# Fitting a minibinder to a phosphomevalonate dehydratase small subunit-like domain

A tryptophan stands at one edge of this binding site, where a threonine and glycine loop turns into a short helix. The target is a bacterial phosphomevalonate dehydratase small subunit-like domain-containing protein, and the binder is an 87-residue minibinder.

Target sequence: MERLKLKGRPAYPGRAAGEALVCPHSIQGWAGVSEETGCIIEAGHPEFGKSIQGKILVIPYGKGSTGWSGHFHSAAVAGFSPAGWLFSNIDSRCGVAAAALEVPAVADFPASVDLFTAIKTGDWVELDGGTGEVVVTKR

Starting binder: SDEEFLKEIFKILEKLKNKGYISETQEKVSKDFLLRYPGQRLDFVKEFLHALQVKYPDLFKEKGIDVSKTDLTRENILKIFKKILSN

Computed backbone of the complex, before any changes:
């Protein structure tokens, strides 16, 4: 199995590992993730029907209006939380989401790193949100 | 000013931590973001208020506040925090 090592900026401390769920166009906040199933329910979403529970979510930034992070926090309260986040370019929505859910996160990878080429849905990702170290095991 | 707003927000984060609404880690991470991304300070605090209301809805309800129905200017944000943190 091929392993890639990436380094980003610490965004929330802690260690996490899980299957990658890669969404290059993010996930909408309102009606984006079901609080009943933890699955993506955004209409037309490429990963529609996949659960965020226990995943390493790989997204660029938040999507839509203010309060985006609150929808993910509500899903987490309902029992459906990612295990960790990778943000290509952290914004205020993602910064608050990582802090509010208290979920390990790494962000702001160098321009030489294209997260959405390097990591595919189903790859195994290990991250350390305190160091910014990320290890991807390609499937 | 933006610097005066930042100083007030740092005081508020410390008070939230001291009252147990956020952890020391959440305070530290939030401060680091606000220092690193000065152009996103207002947007971060707006987002933070929404997240805080999700976790502690009664804190806001008891003061008659719904963040989603409020114009979140710097002044109104500071007023909201003053109200929800009052004894």
């Amino acid at each position: 199995m091929e392993r890639l090592k990436l380094k980003g900026r610490p965004a929330y401390p802690g260690r996490a590992a899980g299957e990658a769920l890669v969404c290059p166009h993010s996930i909408q906040g309102w009606a984006g993730v079901s609080e009943e199933t933890g699955c993506i329910i955004e209409a037309g979403h490429p990963e529609f029907g996949k659960s965020i529970q226990g995943k390493i979510l790989v997204i660029p930034y938040g999507k839509g209006s203010t309060g985006w992070s609150g929808h993910f926090h509500s899903a987490a309260v309902a029992g459906f939380s990612p295990a960790g986040w990778l943000f290509s370019n952290i914004d205020s929505r993602c910064g608050v989401a990582a802090a509010a859910l208290e979920v390990p996160a790494v962000a702001d990878f160098p321009a030489s790193v294209d997260l959405f080429t390097a990591i595919k849905t189903g790859d195994w990702v290990e991250l350390d949100g305190g160091t910014g170290e990320v290890v991807v095991t390609k499937r | 000013s933006d610097e005066e707003f930042l100083k007030e927000i740092f005081k508020i984060l410390e008070k939230l931590k001291n009252k147990g609404y956020i952890s020391e880690t959440q305070e530290k991470v939030s401060k680091d973001f606000l220092l690193r991304y000065p152009g996103q300070r207002l947007d971060f605090v707006k987002e933070f208020l929404h997240a805080l209301q999700v976790k502690y809805p009664d804190l806001f309800k008891e003061k008659g506040i719904d963040v989603s129905k409020t114009d979140l200017t710097r002044e109104n944000i500071l007023k909201i925090f003053k109200k929800i943190l009052s004894n």

The binder's second helix runs across target Y12, P13 and the stretch from I90 to A99. Its third helix covers target S92 to V96 and continues toward T66, G67, the tryptophan W68, S69 and H73.

All complexes here are models, and every binding outcome is a prediction drawn from them. Substitutions are always in the binder, and each step is compared with the parent, the best design up to that point.

## Step 1: R36Y, A51V

With R36Y and A51V, predicted affinity rises. Binder R36 lies beside target R9, placing like charges together; tyrosine keeps the packing without the charge. In the third helix, A51 only grazes the target, whereas valine packs against target G70, H73, V96 and A100. Relieved repulsion and better filling are both plausible causes. Both substitutions enter the parent.

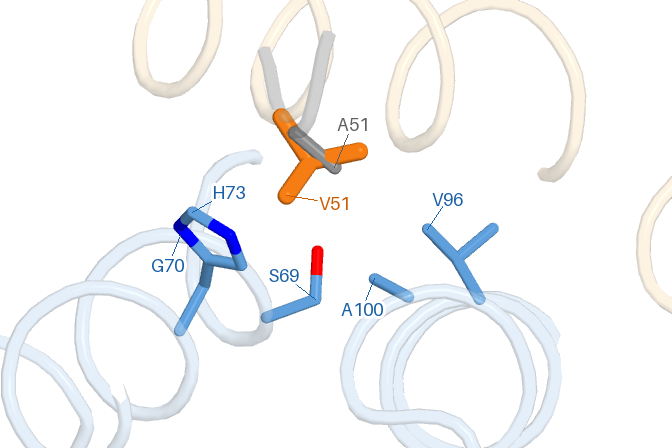
A51V beside target S69, G70, H73, V96 and A100, with the old side chain gray, the new one orange and target residues blue. Each close-up shows one of several predicted models, with close polar atoms joined by dashes; a bond that most other predictions lack is treated as absent in the text.

## Step 2: T25S, Q26R, F33W, F44V

Combining T25S, Q26R, F33W and F44V is computed to be unfavorable. S25 trades packing on target Y12 and P13 for a hydrogen bond to Y12, and R26 loses the bond to the target's A99 backbone. W33 extends to target V96, but the small V44 gives up G95 and V96. Binder Q40 also loses its contacts, so the cost may be spread widely.

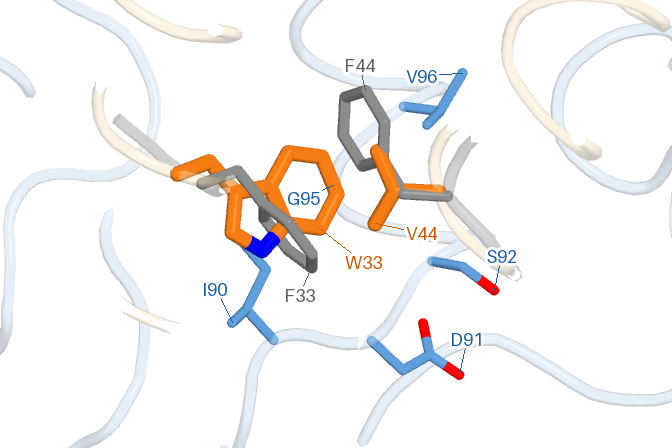
F33W and F44V with target I90, D91, S92, G95 and V96.

## Step 3: T25I, E47K

Predicted affinity falls sharply with T25I and E47K. I25 keeps threonine's contacts. Binder E47, in the third helix, hydrogen-bonds to the backbone of target G67, W68 and S69, and to the S69 side chain. Backbone NH groups at the start of a helix are natural partners for a carboxylate. Lysine cannot accept these bonds and turns to target S92, which probably explains the loss.

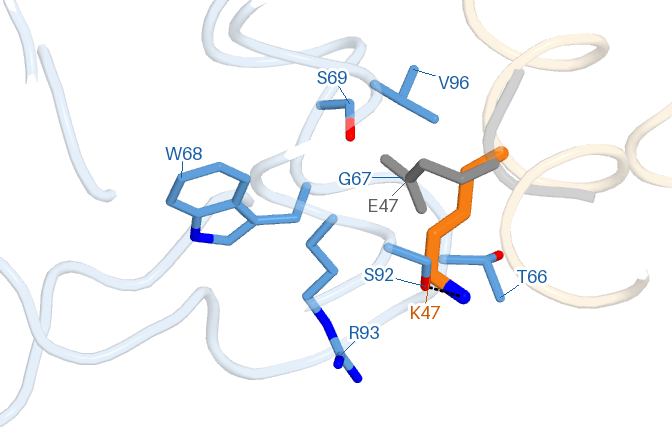
E47K near target G67, W68, S69, S92 and R93.

## Step 4: Y36F, F44K, K46R, V54A

The set Y36F, F44K, K46R and V54A lowers predicted affinity. Lysine at 44 retains target S92 but leaves G95 and V96, a nonpolar patch poorly suited to a charge. F36 only brushes target R9, while positions 46 and 54 are marginal before and after. Lost packing at 44 is the likeliest cause.

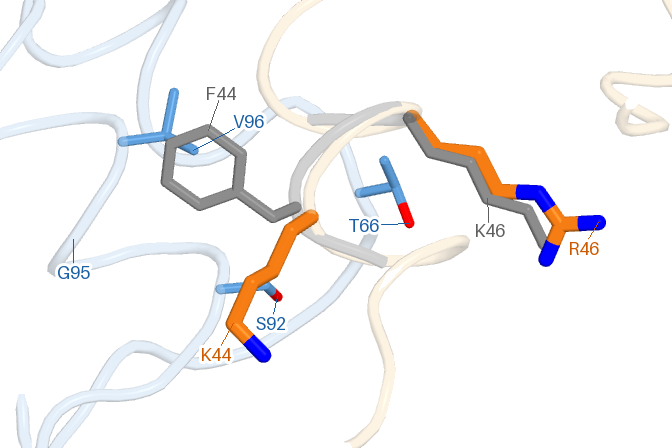
F44K and K46R with target T66, S92, G95 and V96.

## Step 5: Q26V, S30H, Y36F, F44H

Q26V, S30H, Y36F and F44H leave predicted affinity about level. V26 loses the bond to the target's A99 backbone but gains Y12, and F36 still meets R9. H44 holds only target V96, while H30 adds packing on V96 and A99. Gains and losses may cancel, and the parent stays.

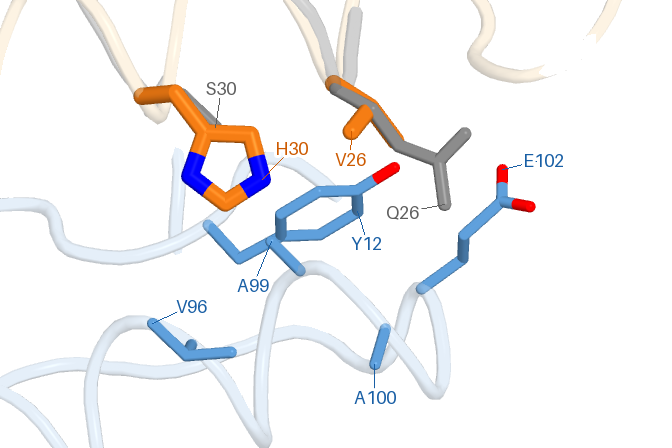
Q26V and S30H beside target Y12, V96, A99 and E102.

## Step 6: Q40Y, E47V

The pair Q40Y and E47V is computed to be strongly unfavorable. In the binder's loop, Y40 still rests on target D91 and bonds to S92 through its own backbone. V47 packs on target T66, R93 and V96 but has no polar group for G67, W68 and S69. Nonpolar contact appears a poor replacement for those bonds.

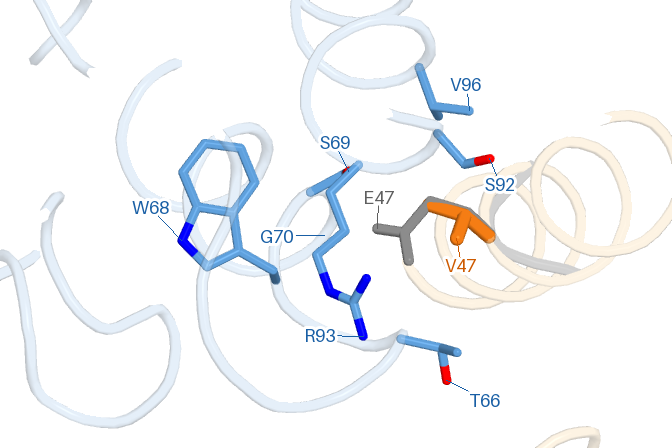
E47V among target T66, W68, S69, R93 and V96.

## Step 7: T25I, V29Y, Q40R, F48V

Little changes in predicted affinity with T25I, V29Y, Q40R and F48V. Where V29 meets only target Y12, tyrosine adds A11, G95 and A99 and bonds to the G95 backbone. R40 bonds to the target's I90 backbone, V48 packs on V96, and I25 keeps the old contacts. Binder F33 and F44 lose some packing, perhaps offsetting these gains. None is kept.

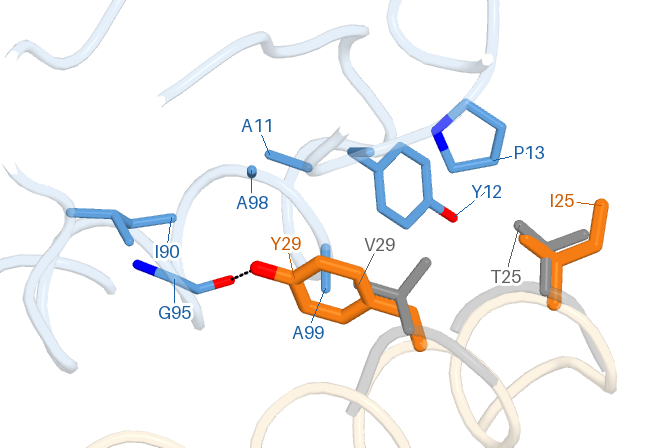
V29Y and T25I against target A11, Y12, P13, G95 and A99.

## Step 8: F33L, F48L

F33L with F48L is computed to be roughly neutral. Binder F33 spans target I90, D91, S92 and G95, whereas leucine reaches only G95. Position 48 stays at the fringe of target V96. New hydrogen bonds, from binder S23 to target E102 and binder Y37 to target R9, may compensate. The parent is unchanged.

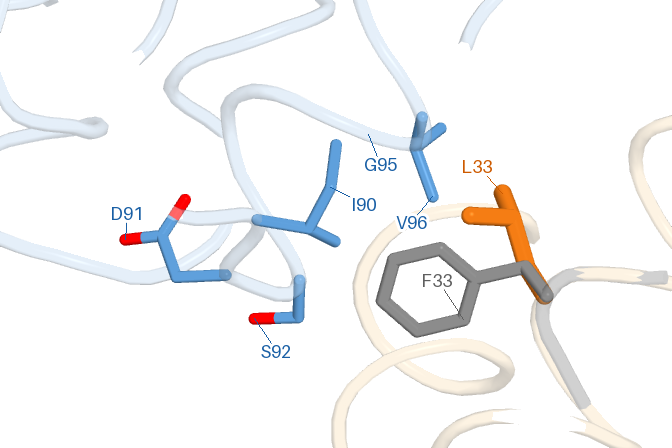
F33L over target I90, D91, S92 and G95.

## Step 9: L35E, V51A

Predicted affinity drops with L35E and V51A. Position 35 has no lasting contact with the target in either form. Returning to alanine at 51 loosens the packing against target G70, H73, V96 and A100. This suggests that valine's extra bulk contributes to the gain in step 1.

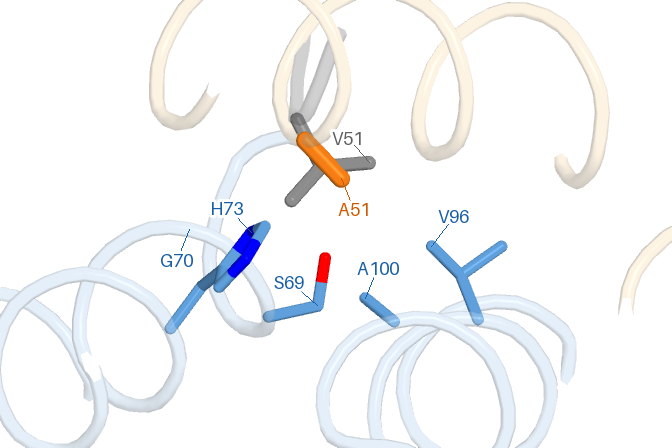
V51A facing target G70, H73, V96 and A100.

## Step 10: V29Y, Y37S, E47L, K55S

Together, V29Y, Y37S, E47L and K55S bring a large fall in predicted affinity. Y29 makes the same added contacts as in step 7, but L47 cannot bond to target G67, W68 or S69. S37 abandons tyrosine's packing on target I90 and its bond to D108, and S55 draws back from H73. Position 47 is again suspect, though it is not the only loss.

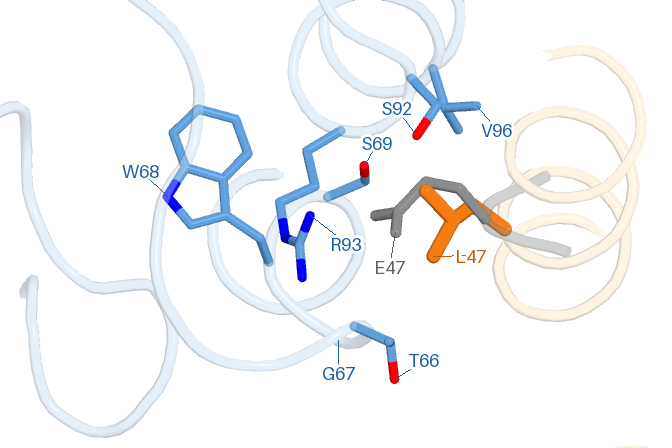
E47L near target T66, G67, W68, S69 and R93.

## Step 11: Q40G, R41Q

Q40G plus R41Q is computed to be unfavorable. Glycine bonds to target S92 through its backbone but has no side chain to lay on D91, and it may make the binder's loop more flexible. Neither residue at 41 holds a contact with the target. Binder V51 also slips away from target H73 and A100.

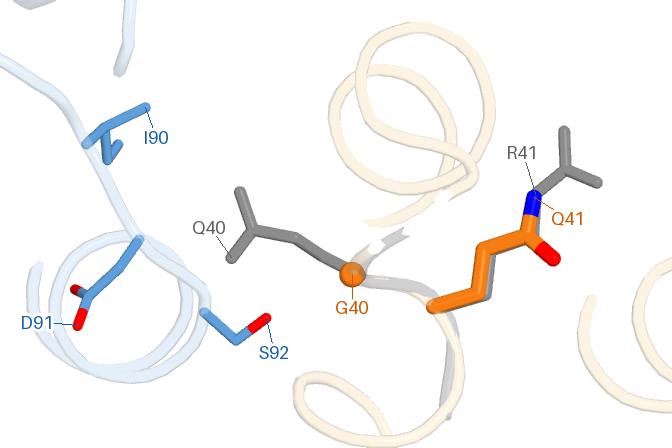
Q40G and R41Q with target I90, D91 and S92.

## Step 12: S23R, T25Y, D32Q, D43Y

With S23R, T25Y, D32Q and D43Y, predicted affinity falls. R23 gains a salt bridge to target E102, but Y25 keeps only P13 and loses Y12. Q32 gives up a slight contact with target R9, and position 43 still only skims S92. The salt bridge, probably exposed to water, does not outweigh the other changes.

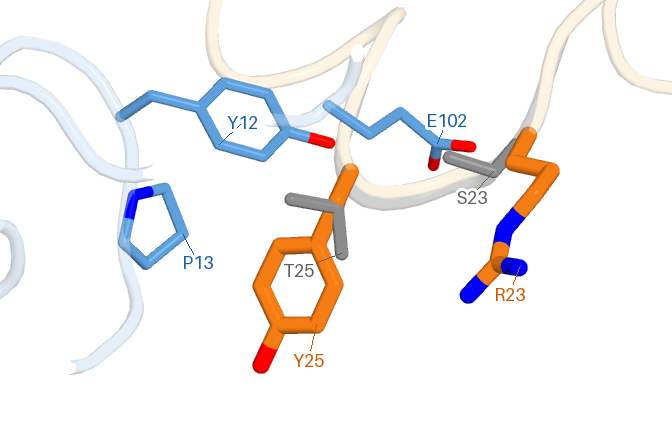
T25Y and S23R beside target Y12, P13 and E102.

## Step 13: S23G, F48Y

S23G and F48Y make no clear difference to predicted affinity. Glycine removes faint contacts with target Y12 and E102, while tyrosine packs more closely on V96. Both positions seem tolerant, and neither substitution is retained.

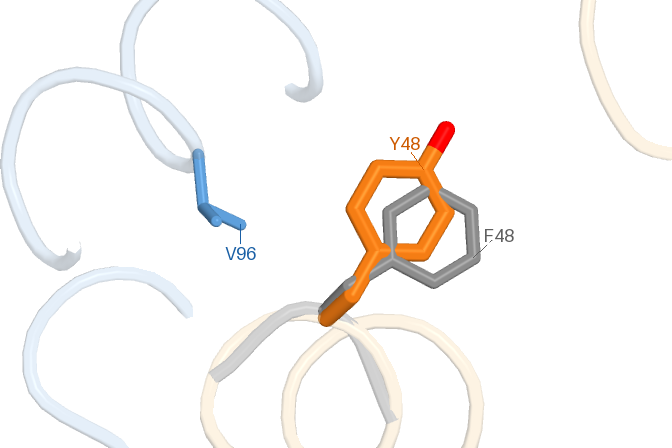
F48Y next to target V96.

## Step 14: K17R, S30H, L35E, F44Y

The combination K17R, S30H, L35E and F44Y is computed to be favorable. Y44 preserves the ring's packing on target S92, G95 and V96, and binder Q26 gains contact with target Y12. H30 only grazes target A99, and R17 and E35 make no lasting contact. The contacts do not clearly explain the gain. All four substitutions pass into the new parent.

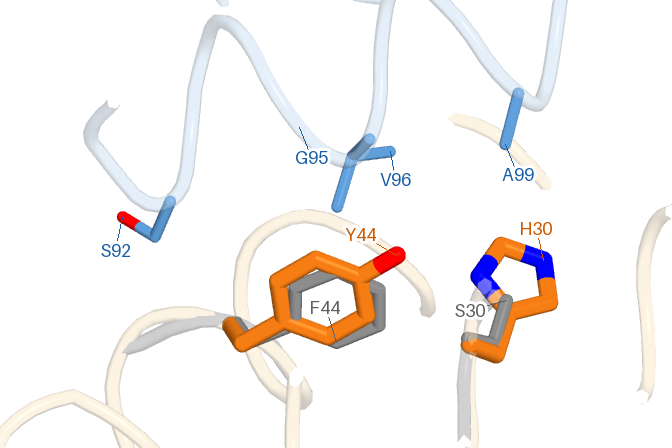
F44Y and S30H with target S92, G95, V96 and A99.

## Step 15: D43V, E47D

Predicted affinity declines with D43V and E47D. V43 adds packing on target S92. Aspartate keeps the hydrogen bonds to target G67, W68 and S69 but, being shorter, no longer packs on G67 and S69. The milder loss than in steps 3, 6 and 10 suggests that the carboxylate matters most and glutamate's length improves the fit.

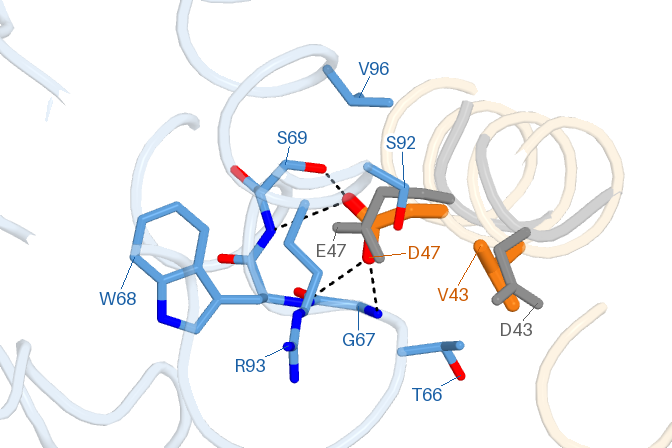
D43V and E47D near target G67, W68, S69 and S92.

## Step 16: Y44V, E47A

Y44V with E47A is computed to be highly unfavorable. V44 touches only target S92, and A47 only V96. The binder thus loses both the ring over target G95 and V96 and the hydrogen bonds around W68. New contacts with target T66 and G70 do not make up the difference.

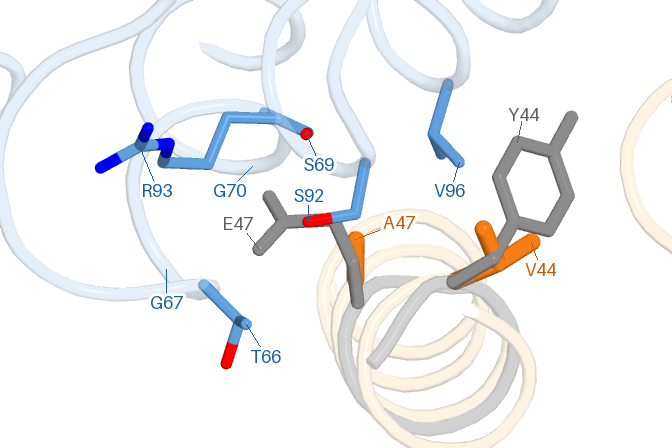
E47A and Y44V among target G67, S69, S92, R93 and V96.

## Step 17: Y36K, Y37N, Y44F, V51E

Introducing Y36K, Y37N, Y44F and V51E reduces predicted affinity. K36 returns a positive charge to the vicinity of target R9, and N37 loses I90 and D108. F44 keeps target S92 and V96 but not G95. E51 bonds to target H73, yet gives up packing on S69 and G70 and brings a charge against V96 and A100. Any of these could contribute.

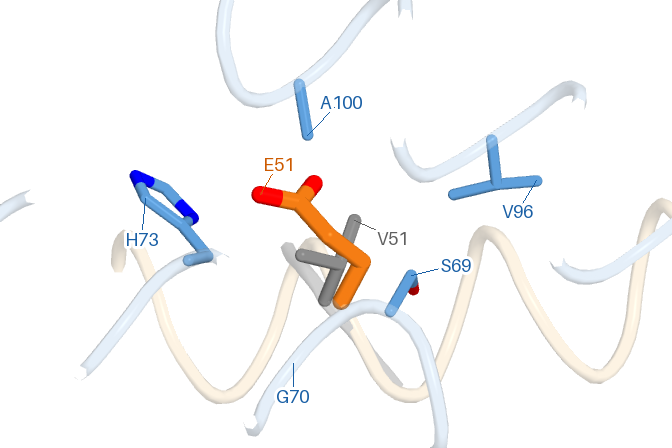
V51E facing target S69, G70, H73, V96 and A100.

## Step 18: Q26K, Y36E, Q40N, V54A

Predicted affinity falls steeply with Q26K, Y36E, Q40N and V54A. The model cannot place this variant reliably, so its contacts are unknown. In the parent, Q26 and Q40 bond to the target backbone at A99 and S92, Y36 rests on target R9, and V54 is peripheral. Disturbing several supports at once may be responsible.

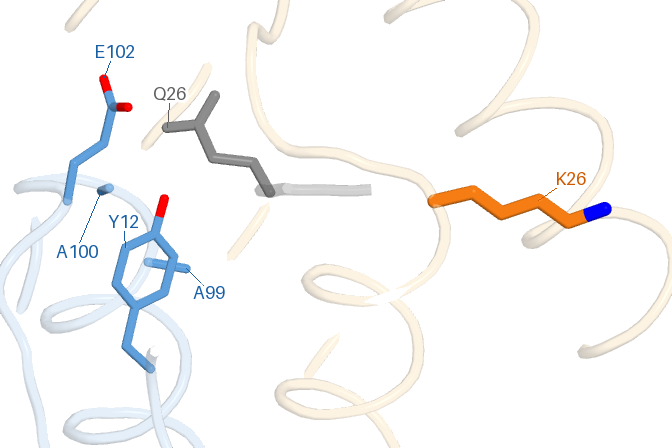
Q26K, with the variant laid onto the parent's pose, beside target Y12, A99, A100 and E102.

## Step 19: Y44F, V51E

On their own, Y44F and V51E are computed to be unfavorable. Their contacts repeat those of step 17, so a loss occurs even with binder Y36 and Y37 intact. The bond from E51 to target H73 probably fails to repay the cost of partly burying a charge. Reversing F44Y may also contribute.

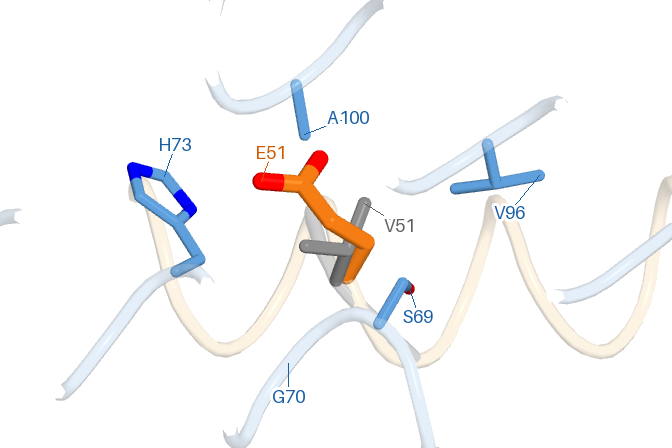
V51E with target G70, H73, V96 and A100.

## The final design

The best design is the parent from step 14, carrying K17R, S30H, L35E, R36Y, F44Y and A51V. Its predicted affinity is far above that of the starting binder, and its interface is modeled with confidence.

Final binder: SDEEFLKEIFKILEKLRNKGYISETQEKVHKDFLEYYPGQRLDYVKEFLHVLQVKYPDLFKEKGIDVSKTDLTRENILKIFKKILSN

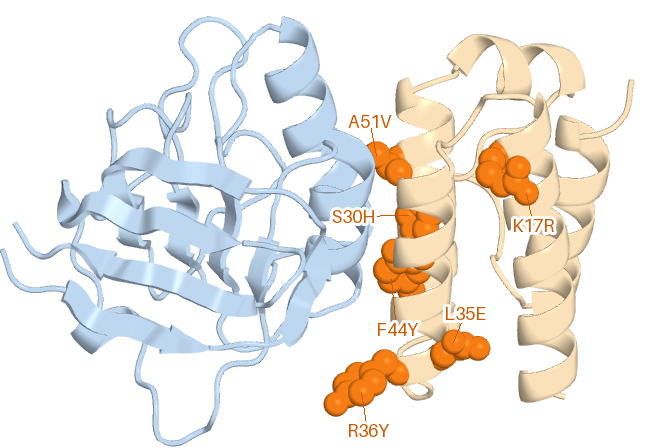
The final complex, with the target pale blue, the binder pale orange and side chains that differ from the start as orange spheres.

## What the predictions favor

The clearest preference is for glutamate at binder position 47, hydrogen-bonded to the backbone of target G67, W68 and S69. Every variant lacking a carboxylate there fares far worse, and the one with aspartate has a smaller loss, although each carries other substitutions too.

Nearby, the predictions favor a compact nonpolar residue at 51, with valine filling the space among target G70, H73, V96 and A100. Position 44 suits an aromatic ring over target S92, G95 and V96, with tyrosine in the best design. An uncharged ring at 36 suits target R9.

Binder Q26, Y37 and Q40 supply supporting hydrogen bonds to target A99, D108 and S92, though replacements at 26 and 40 are sometimes tolerated. Positions 29, 33 and 48 also allow some variety in nonpolar or aromatic side chains.

The models argue against removing the acid at 47, placing alanine or glutamate at 51, putting valine or lysine at 44, stripping the side chain from 40, and setting a positive charge beside target R9. Added contacts at the rim do not reliably raise predicted affinity.